The target is a type II toxin-antitoxin system HigB family toxin from Bacteroidota.

Target sequence: MKVHLIKESTIDRFTLDHARSKSSFDEWLKKLKTAIWHSPADIRGSYPAADLLGNGSDRVIFDIGGNNYHMVCKYFFGPNRVHLSICWIGTHAEYTHLCRRGLQYPIYIY

Starting nanobody, numbered sequentially like the target: QVQLQESGGGLVQAGGSLRLSCAASGSVSSLILAGWYRQAPGKQREFVAISMRNFIMYAGSVKGRFTISRDNAKNTVYLQMNSLEPEDTAVYYCNVGQGDDDYWGQGTQVTVSA

Here is the predicted structure of the unmutated complex.
């Protein structure tokens, strides 16, 4: 199934405040356009470093620009498409604090 | 390093309001995260409110009643607590993140009487 990215403009807003991230997000987006996923495991086929959180959360963490930025997404495998919602984007330092509080699971700010 | 001083706790009747303050001092630079947690006797510490760059998040039990805010010029974090209920009775802790480090206040008691 092809992937539908919900609220892609969120990435544009982040890259305005973090200009060095733009090329890494553009590369991530190009790869997403060609992604075909049938199950959550296929996400790691497209993005080998992606972190599937488990625990029924339906969440995945993408590393953007190596370890510089992290994007928390929620996925839903629909009948015809995989819907991918951006829940949070931040720097590595922000992500470290987010995770110490377990907030990678409930956070959804977009 | 960073020292946190909480204030504004006390005894209040149900339906009342309190404003907690948390002043950060010492080697304060860029507070990545500011937050409030609370712990009632015999319970685990629970998340109340958190503020990062451009996002604020509240525990479901306080959403609509509590407001976190920051004054970056004073390095102070606030928690405005409205429509207080006896279930809000707890020790409230300020928390900030800077770099890779977390800092915690000693806590301030909030007691809401029926």
């Amino acid at each position: 199934m092809k992937v539908h990215l919900i609220k892609e403009s969120t990435i544009d807003r982040f890259t305005l405040d973090h200009a060095r991230s733009k090329s890494s997000f553009d590369e991530w987006l190009k790869k997403l356009k060609t992604a075909i996923w049938h199950s959550p495991a296929d996400i790691r086929g497209s993005y080998p470093a992606a972190d599937l959180l488990g625990n029924g959360s339906d969440r995945v963490i993408f590393d953007i620009g190596g370890n510089n930025y992290h994007m928390v997404c929620k996925y839903f495998f629909g009948p015809n498409r995989v819907h991918l919602s951006i829940c949070w984007i931040g720097t590595h330092a922000e992500y470290t604090h987010l995770c110490r509080r377990g907030l990678q699971y409930p956070i959804y700010i977009y | 390093q960073v020292q946190l001083q909480e204030s504004g706790g006390g005894l209040v009747q149900a339906g009342g309001s309190l404003r907690l303050s948390c002043a950060a001092s010492g080697s304060v630079s860029s507070l990545i995260l500011a937050g409030w947690y609370r712990q009632a006797p015999g319970k685990q510490r629970e998340f109340v409110a958190i503020s990062m760059r451009n996002f604020i998040m509240y525990a479901g039990s306080v959403k609509g009643r509590f407001t976190i805010s920051r004054d970056n010029a004073k390095n102070t974090v606030y928690l405005q607590m409205n429509s207080l209920e006896p279930e809000d009775t707890a020790v409230y802790y300020c928390n900030v993140g800077q770099g890779d480090d977390d800092y915690w206040g000693q806590g301030t008691q909030v007691t809401v009487s029926a």

All structures and binding outcomes here are computed predictions, not measurements.

## Candidate 1: I32S/M57V

In the starting nanobody, the initial reference, I32 in CDR1 rests against target E94 and H97, while M57 in CDR2 meets target L103, P106 and I107. Shortening both is predicted to weaken binding greatly. No reliable pose emerges, perhaps because hydrophobic contact is lost at both sites.

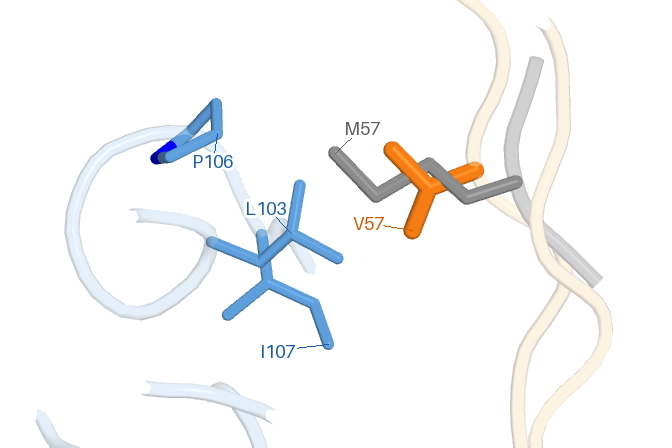
M57V near target L103, P106 and I107, with the old side chain gray, the new one orange and target residues blue. In every panel, a dashed line is a polar contact in that particular model; a bond that most other predictions lack is treated as absent in the text.

## Candidate 2: M57L/G97D

Binder M57 lies along the target's hydrophobic loop, and G97 in CDR3 only grazes target H97. Predicted binding falls sharply, and the placement is uncertain. Branched leucine may fit less readily than methionine, or aspartate may crowd the space glycine leaves open.

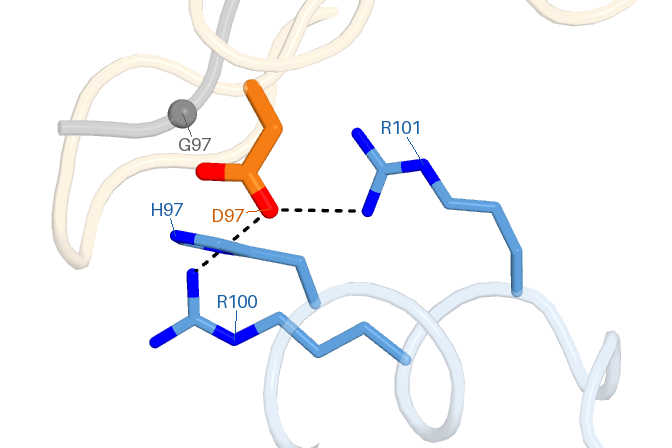
G97D near target H97, R100 and R101.

## Candidate 3: I50L/G97T/D102E

Binder I50 contacts target R101 and L103, G97 skims target H97, and D102 hydrogen-bonds to that histidine and forms salt bridges with target R100 and R101. The substitutions are predicted to weaken binding severely. Without a dependable pose, their effects cannot be separated.

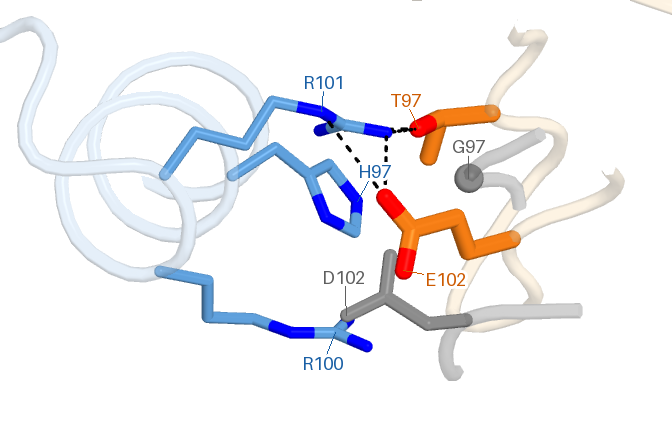
D102E and G97T near target H97, R100 and R101.

## Candidate 4: G97Y/D100G

Binder G97 sits at the edge of target H97, and D100 makes a backbone hydrogen bond to target R100. A large loss of binding is predicted, with no trustworthy pose. Adding a ring while moving the glycine along the loop could reshape CDR3.

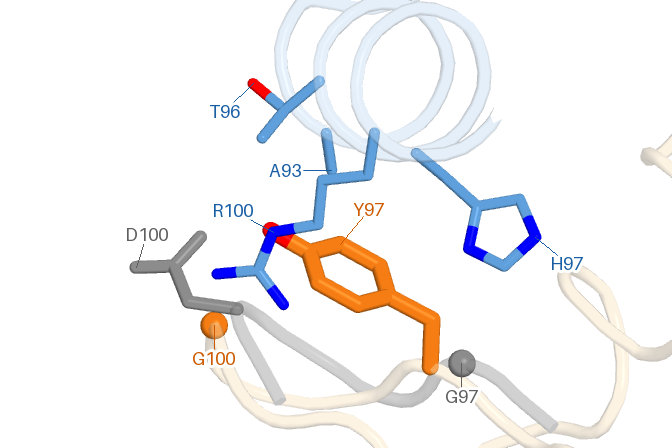
G97Y and D100G near target A93, T96, H97 and R100.

## Candidate 5: L33I/G97K

Binder L33 in CDR1 leans on target H97 and R101, and G97 brushes that same histidine. This pair is predicted to weaken binding markedly, leaving the complex ill defined. Every replacement of G97 has accompanied such a loss, suggesting a need for glycine's small size or flexibility, although none is tested alone.

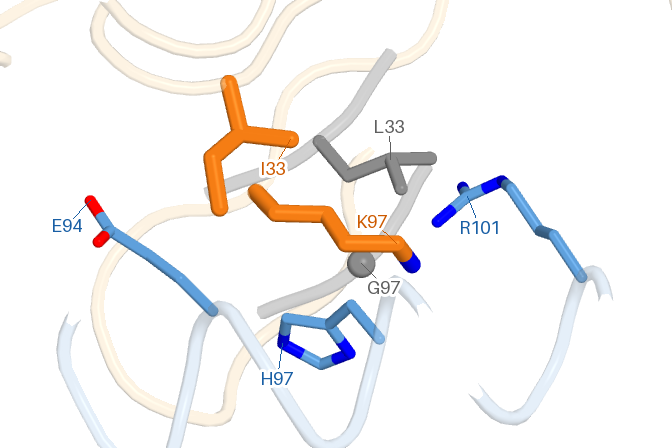
L33I and G97K near target E94, H97 and R101.

## Candidate 6: G99Y/D102Y

Binder G99 hydrogen-bonds through its backbone to target H97, while D102 engages target H97, R100 and R101. With two tyrosines, predicted binding is far weaker. No convincing pose forms, plausibly because bulky rings displace CDR3 and the charge facing the arginines is reduced.

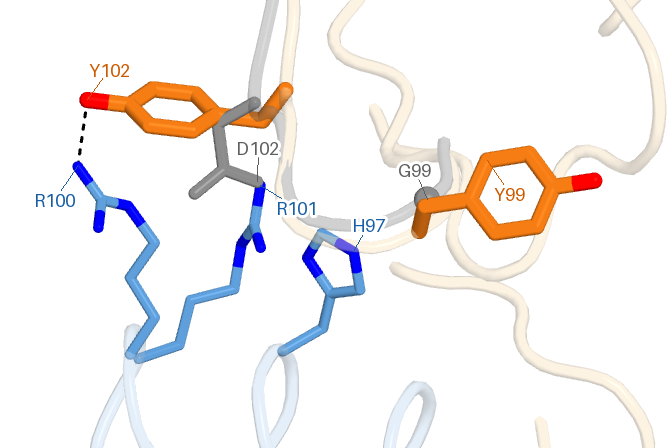
D102Y and G99Y near target H97, R100 and R101.

## Candidate 7: L33R/G99E

Both binder residues touch target H97, with L33 also reaching target R101. The substitutions are predicted to weaken binding substantially. The pose is unresolved, but repulsion between the new arginine and target R101 is one possible cause.

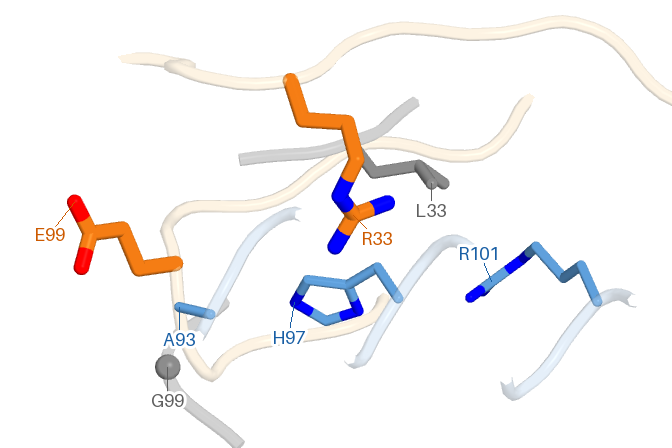
L33R and G99E near target A93, H97 and R101.

## Candidate 8: G99L/D101V

Binder G99 supplies its backbone hydrogen bond, whereas D101 has only marginal contact with target H97 and R100. Binding is predicted to weaken, so the starting nanobody remains the reference. L99 keeps the bond and V101 stays peripheral, leaving the loss unexplained by contacts.

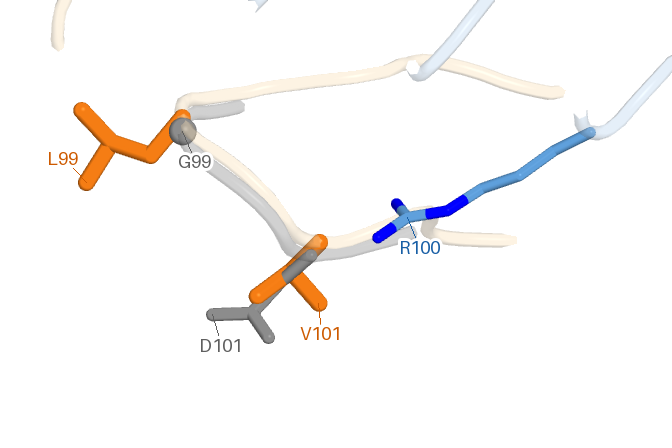
G99L and D101V near target R100.

## Candidate 9: F55G/D102E

Binder F55 in CDR2 covers target W88, I107 and I109, and D102 bridges target R100 and R101 while bonding to target H97. The pair is predicted to strengthen binding and becomes the reference.

G55 scarcely reaches target I109, and E102 lies against target R101 without the former polar bonds. Binder M52 leaves target E94 for W88 and I107. Binder F47 gains target L103 as M57 loses it, and binder L33 loses target R101. Removing the ring may let methionine settle onto the hydrophobic patch, though neither substitution is isolated.

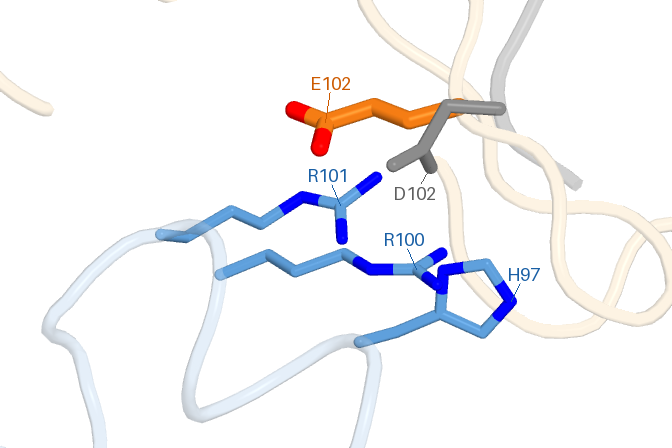
D102E near target H97, R100 and R101.

## Candidate 10: N54T/I56L/D101V

Binder N54 hydrogen-bonds to target Y110 and the backbone of I89, and touches target I109. Binder I56 and D101 are peripheral, near target I109 and H97/R100 respectively. This combination is predicted to weaken binding.

T54 makes neither hydrogen bond, while L56 and V101 remain marginal. Binder M52 also loses target I109, and binder R53 loses a bond to target H18. Threonine probably cannot reproduce the reach of the asparagine amide.

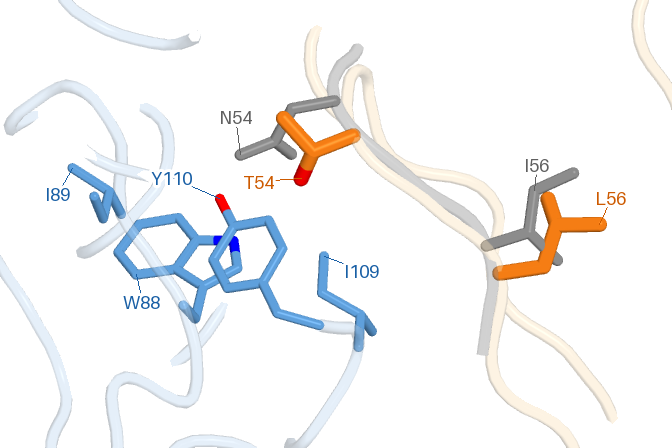
N54T and I56L near target W88, I89, I109 and Y110.

## Candidate 11: L33I/G55R

Binder L33 now contacts target E94 and H97, and G55 lies just beside target I109. Predicted binding drops steeply.

I33 meets target H97 and R101, and R55 reaches target I109. However, binder M52 trades target I107 and I109 for E94, and binder N54 loses its bond to target I89. A long side chain at 55 may push its neighbors out of place.

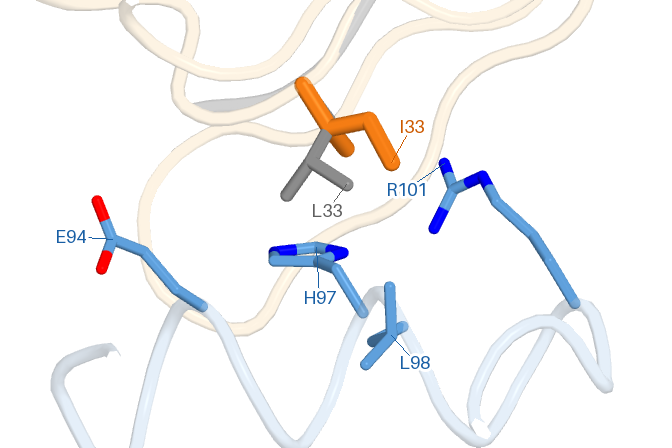
L33I near target E94, H97, L98 and R101.

## Candidate 12: S30N/I56E/D100N

Binder S30 has no stable target contact, I56 grazes target I109, and D100 bonds through its backbone to target R100. Together the substitutions are predicted to strengthen binding, and all three enter the reference.

Each new residue behaves much like its predecessor. Elsewhere, binder L33, M52 and M57 gain target R101, E94 and I109 respectively. Binder M52 loses target I107, while binder R53 and N54 lose bonds to target H18 and Y110. These exchanges do not clearly explain the gain.

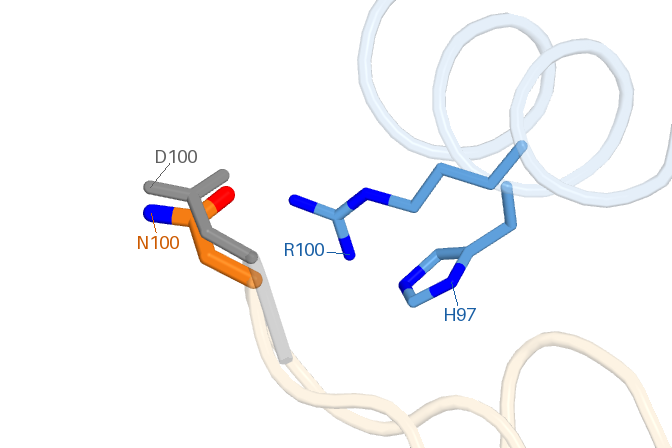
D100N near target H97 and R100.

## Candidate 13: I32P/L33I

Binder I32 touches target E94 and H97, and L33 touches target H97 and R101. Stronger binding is predicted, and this candidate becomes the reference.

P32 makes no lasting contact, while I33 takes over target E94 and H97. Binder N95 switches its hydrogen bond from target R101 to H97, and binder G99 loses its bond to that histidine. Binder E102 gains contact with target H97, and W104 with target R101. Since L33I accompanied losses in candidates 5 and 11, its value may depend on context, perhaps on proline shaping CDR1.

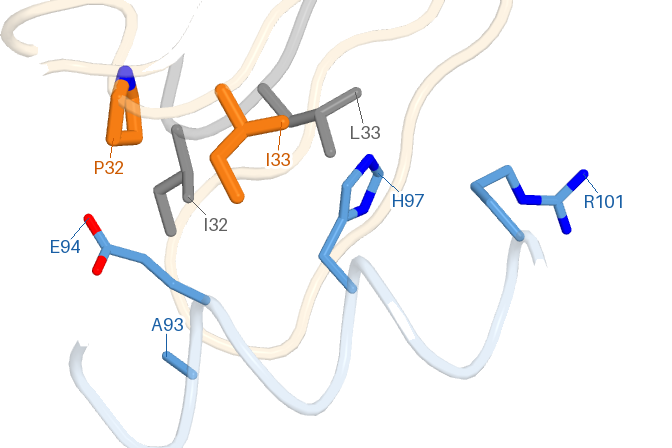
L33I and I32P near target A93, E94, H97 and R101.

## Candidate 14: I33L/N100D

Binder I33 sits against target E94 and H97, and N100 makes the backbone bond to target R100. Restoring both starting residues is predicted to weaken binding greatly.

L33 and D100 keep those contacts, but binder G99 replaces N95 in bonding to target H97, and binder N54 loses target I109. The cost may lie in how the surrounding loops sit.

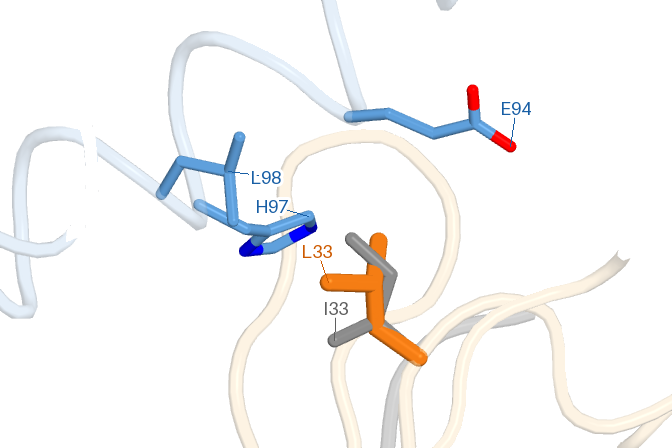
I33L near target E94, H97 and L98.

## Candidate 15: I33L/N54S

Binder I33 contacts target E94 and H97, while N54 bonds to target I89 and Y110 and touches target I109. The predicted result is much weaker binding.

L33 retains only target H97, and S54 merely rests against target Y110. At target H97, binder N95 and E102 drop away as G99 returns. Like threonine, serine seems too short to replace the amide, although I33L may share the cost.

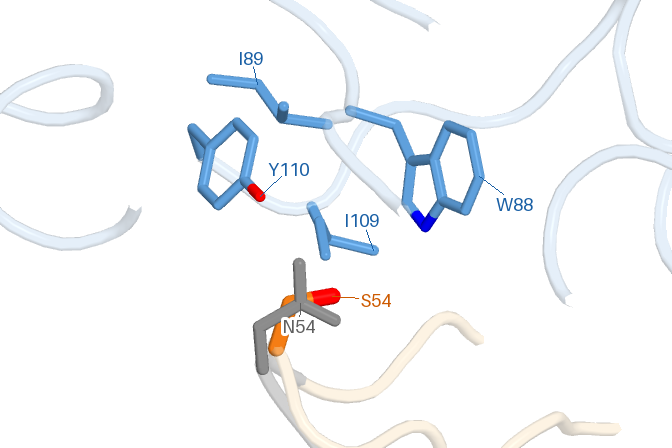
N54S near target W88, I89, I109 and Y110.

## Candidate 16: I33L/N100D/E102D

Alongside binder I33 at target E94 and H97, and N100 at target R100, E102 touches target H97 and forms a salt bridge with target R101. Reverting all three is predicted to weaken binding sharply.

L33 and D100 preserve their contacts, and D102 bonds to target H97 and bridges both arginines. Binder N95 gains a bond to target R101, while binder N54 loses target I109. The added polar bonds do not rescue the substitutions shared with candidate 14.

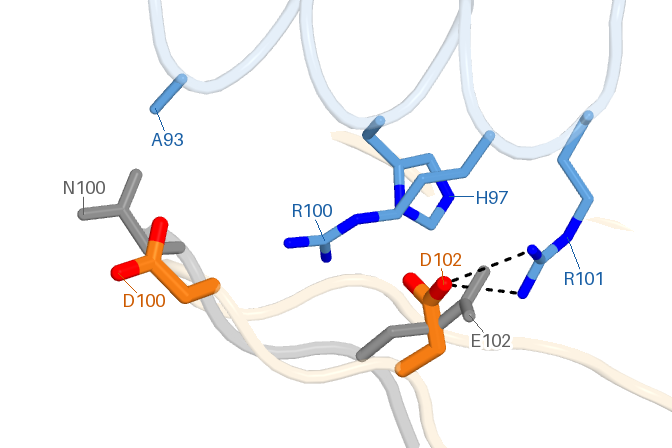
E102D and N100D near target A93, H97, R100 and R101.

## Candidate 17: G55F/E102D

Binder G55 hardly touches target I109, and E102 engages target H97 and R101. Here the prediction is a large loss of binding.

F55 and D102 recover their starting contacts, and binder N95 and G99 regain bonds to target R101 and H97. Yet the pose shifts: binder I33 loses target E94, and binder M52 and N54 lose target I109. As with arginine, bulk at 55 may displace its neighbors, though E102D could contribute.

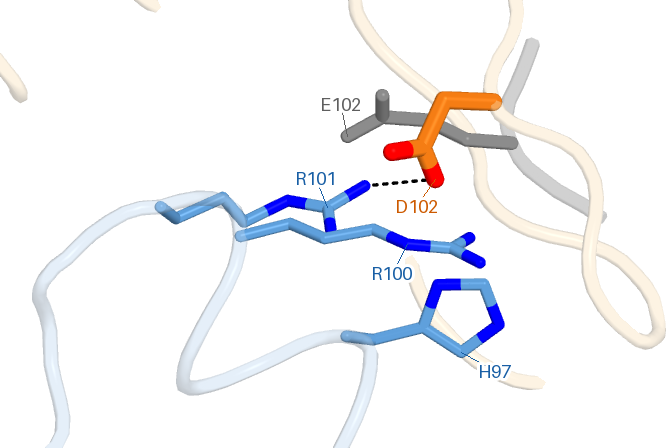
E102D near target H97, R100 and R101.

## What the target favors

Candidate 13 is the best design, carrying S30N/I32P/L33I/F55G/I56E/D100N/D102E. It has a confidently modelled interface and is predicted to bind far more strongly than the starting nanobody.

Final sequence: QVQLQESGGGLVQAGGSLRLSCAASGSVSNLPIAGWYRQAPGKQREFVAISMRNGEMYAGSVKGRFTISRDNAKNTVYLQMNSLEPEDTAVYYCNVGQGNDEYWGQGTQVTVSA

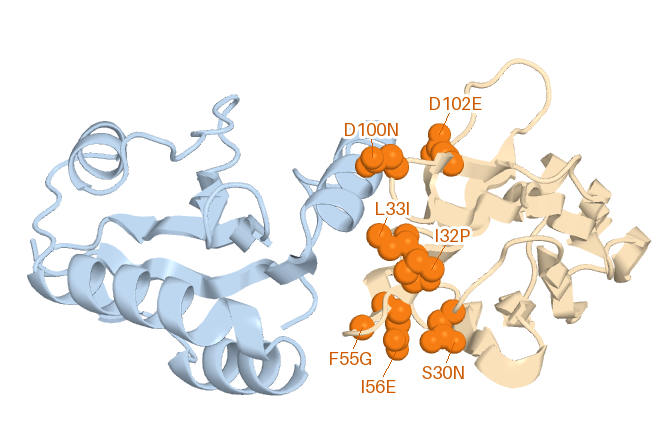
The final complex, with the target pale blue, the binder pale orange and side chains differing from the start as orange spheres.

The predictions favor hydrophobic side chains along the target's strand and loop surface: binder M52 against target W88, I107 and I109, binder M57 against target P106 and I107, and binder F47 and I50 against target L103. They also favor an amide at binder N54, bonding to target Y110 and the backbone of I89, with glycine beside it at 55.

At the target's helix, they favor binder I33, preceded by proline, against target E94 and H97, with binder N95 bonding to that histidine. Binder N100 holds target R100 through a backbone bond, while acidic E102 and aromatic framework residues Y37 and W104 meet target R101.

Although no substitution is tested alone, the predictions disfavor bulk at binder position 55, shorter side chains at 54, replacement of G97 or G99, and a return to leucine at 33. Extra salt bridges appear less valuable than an arrangement that lets both surfaces fit together.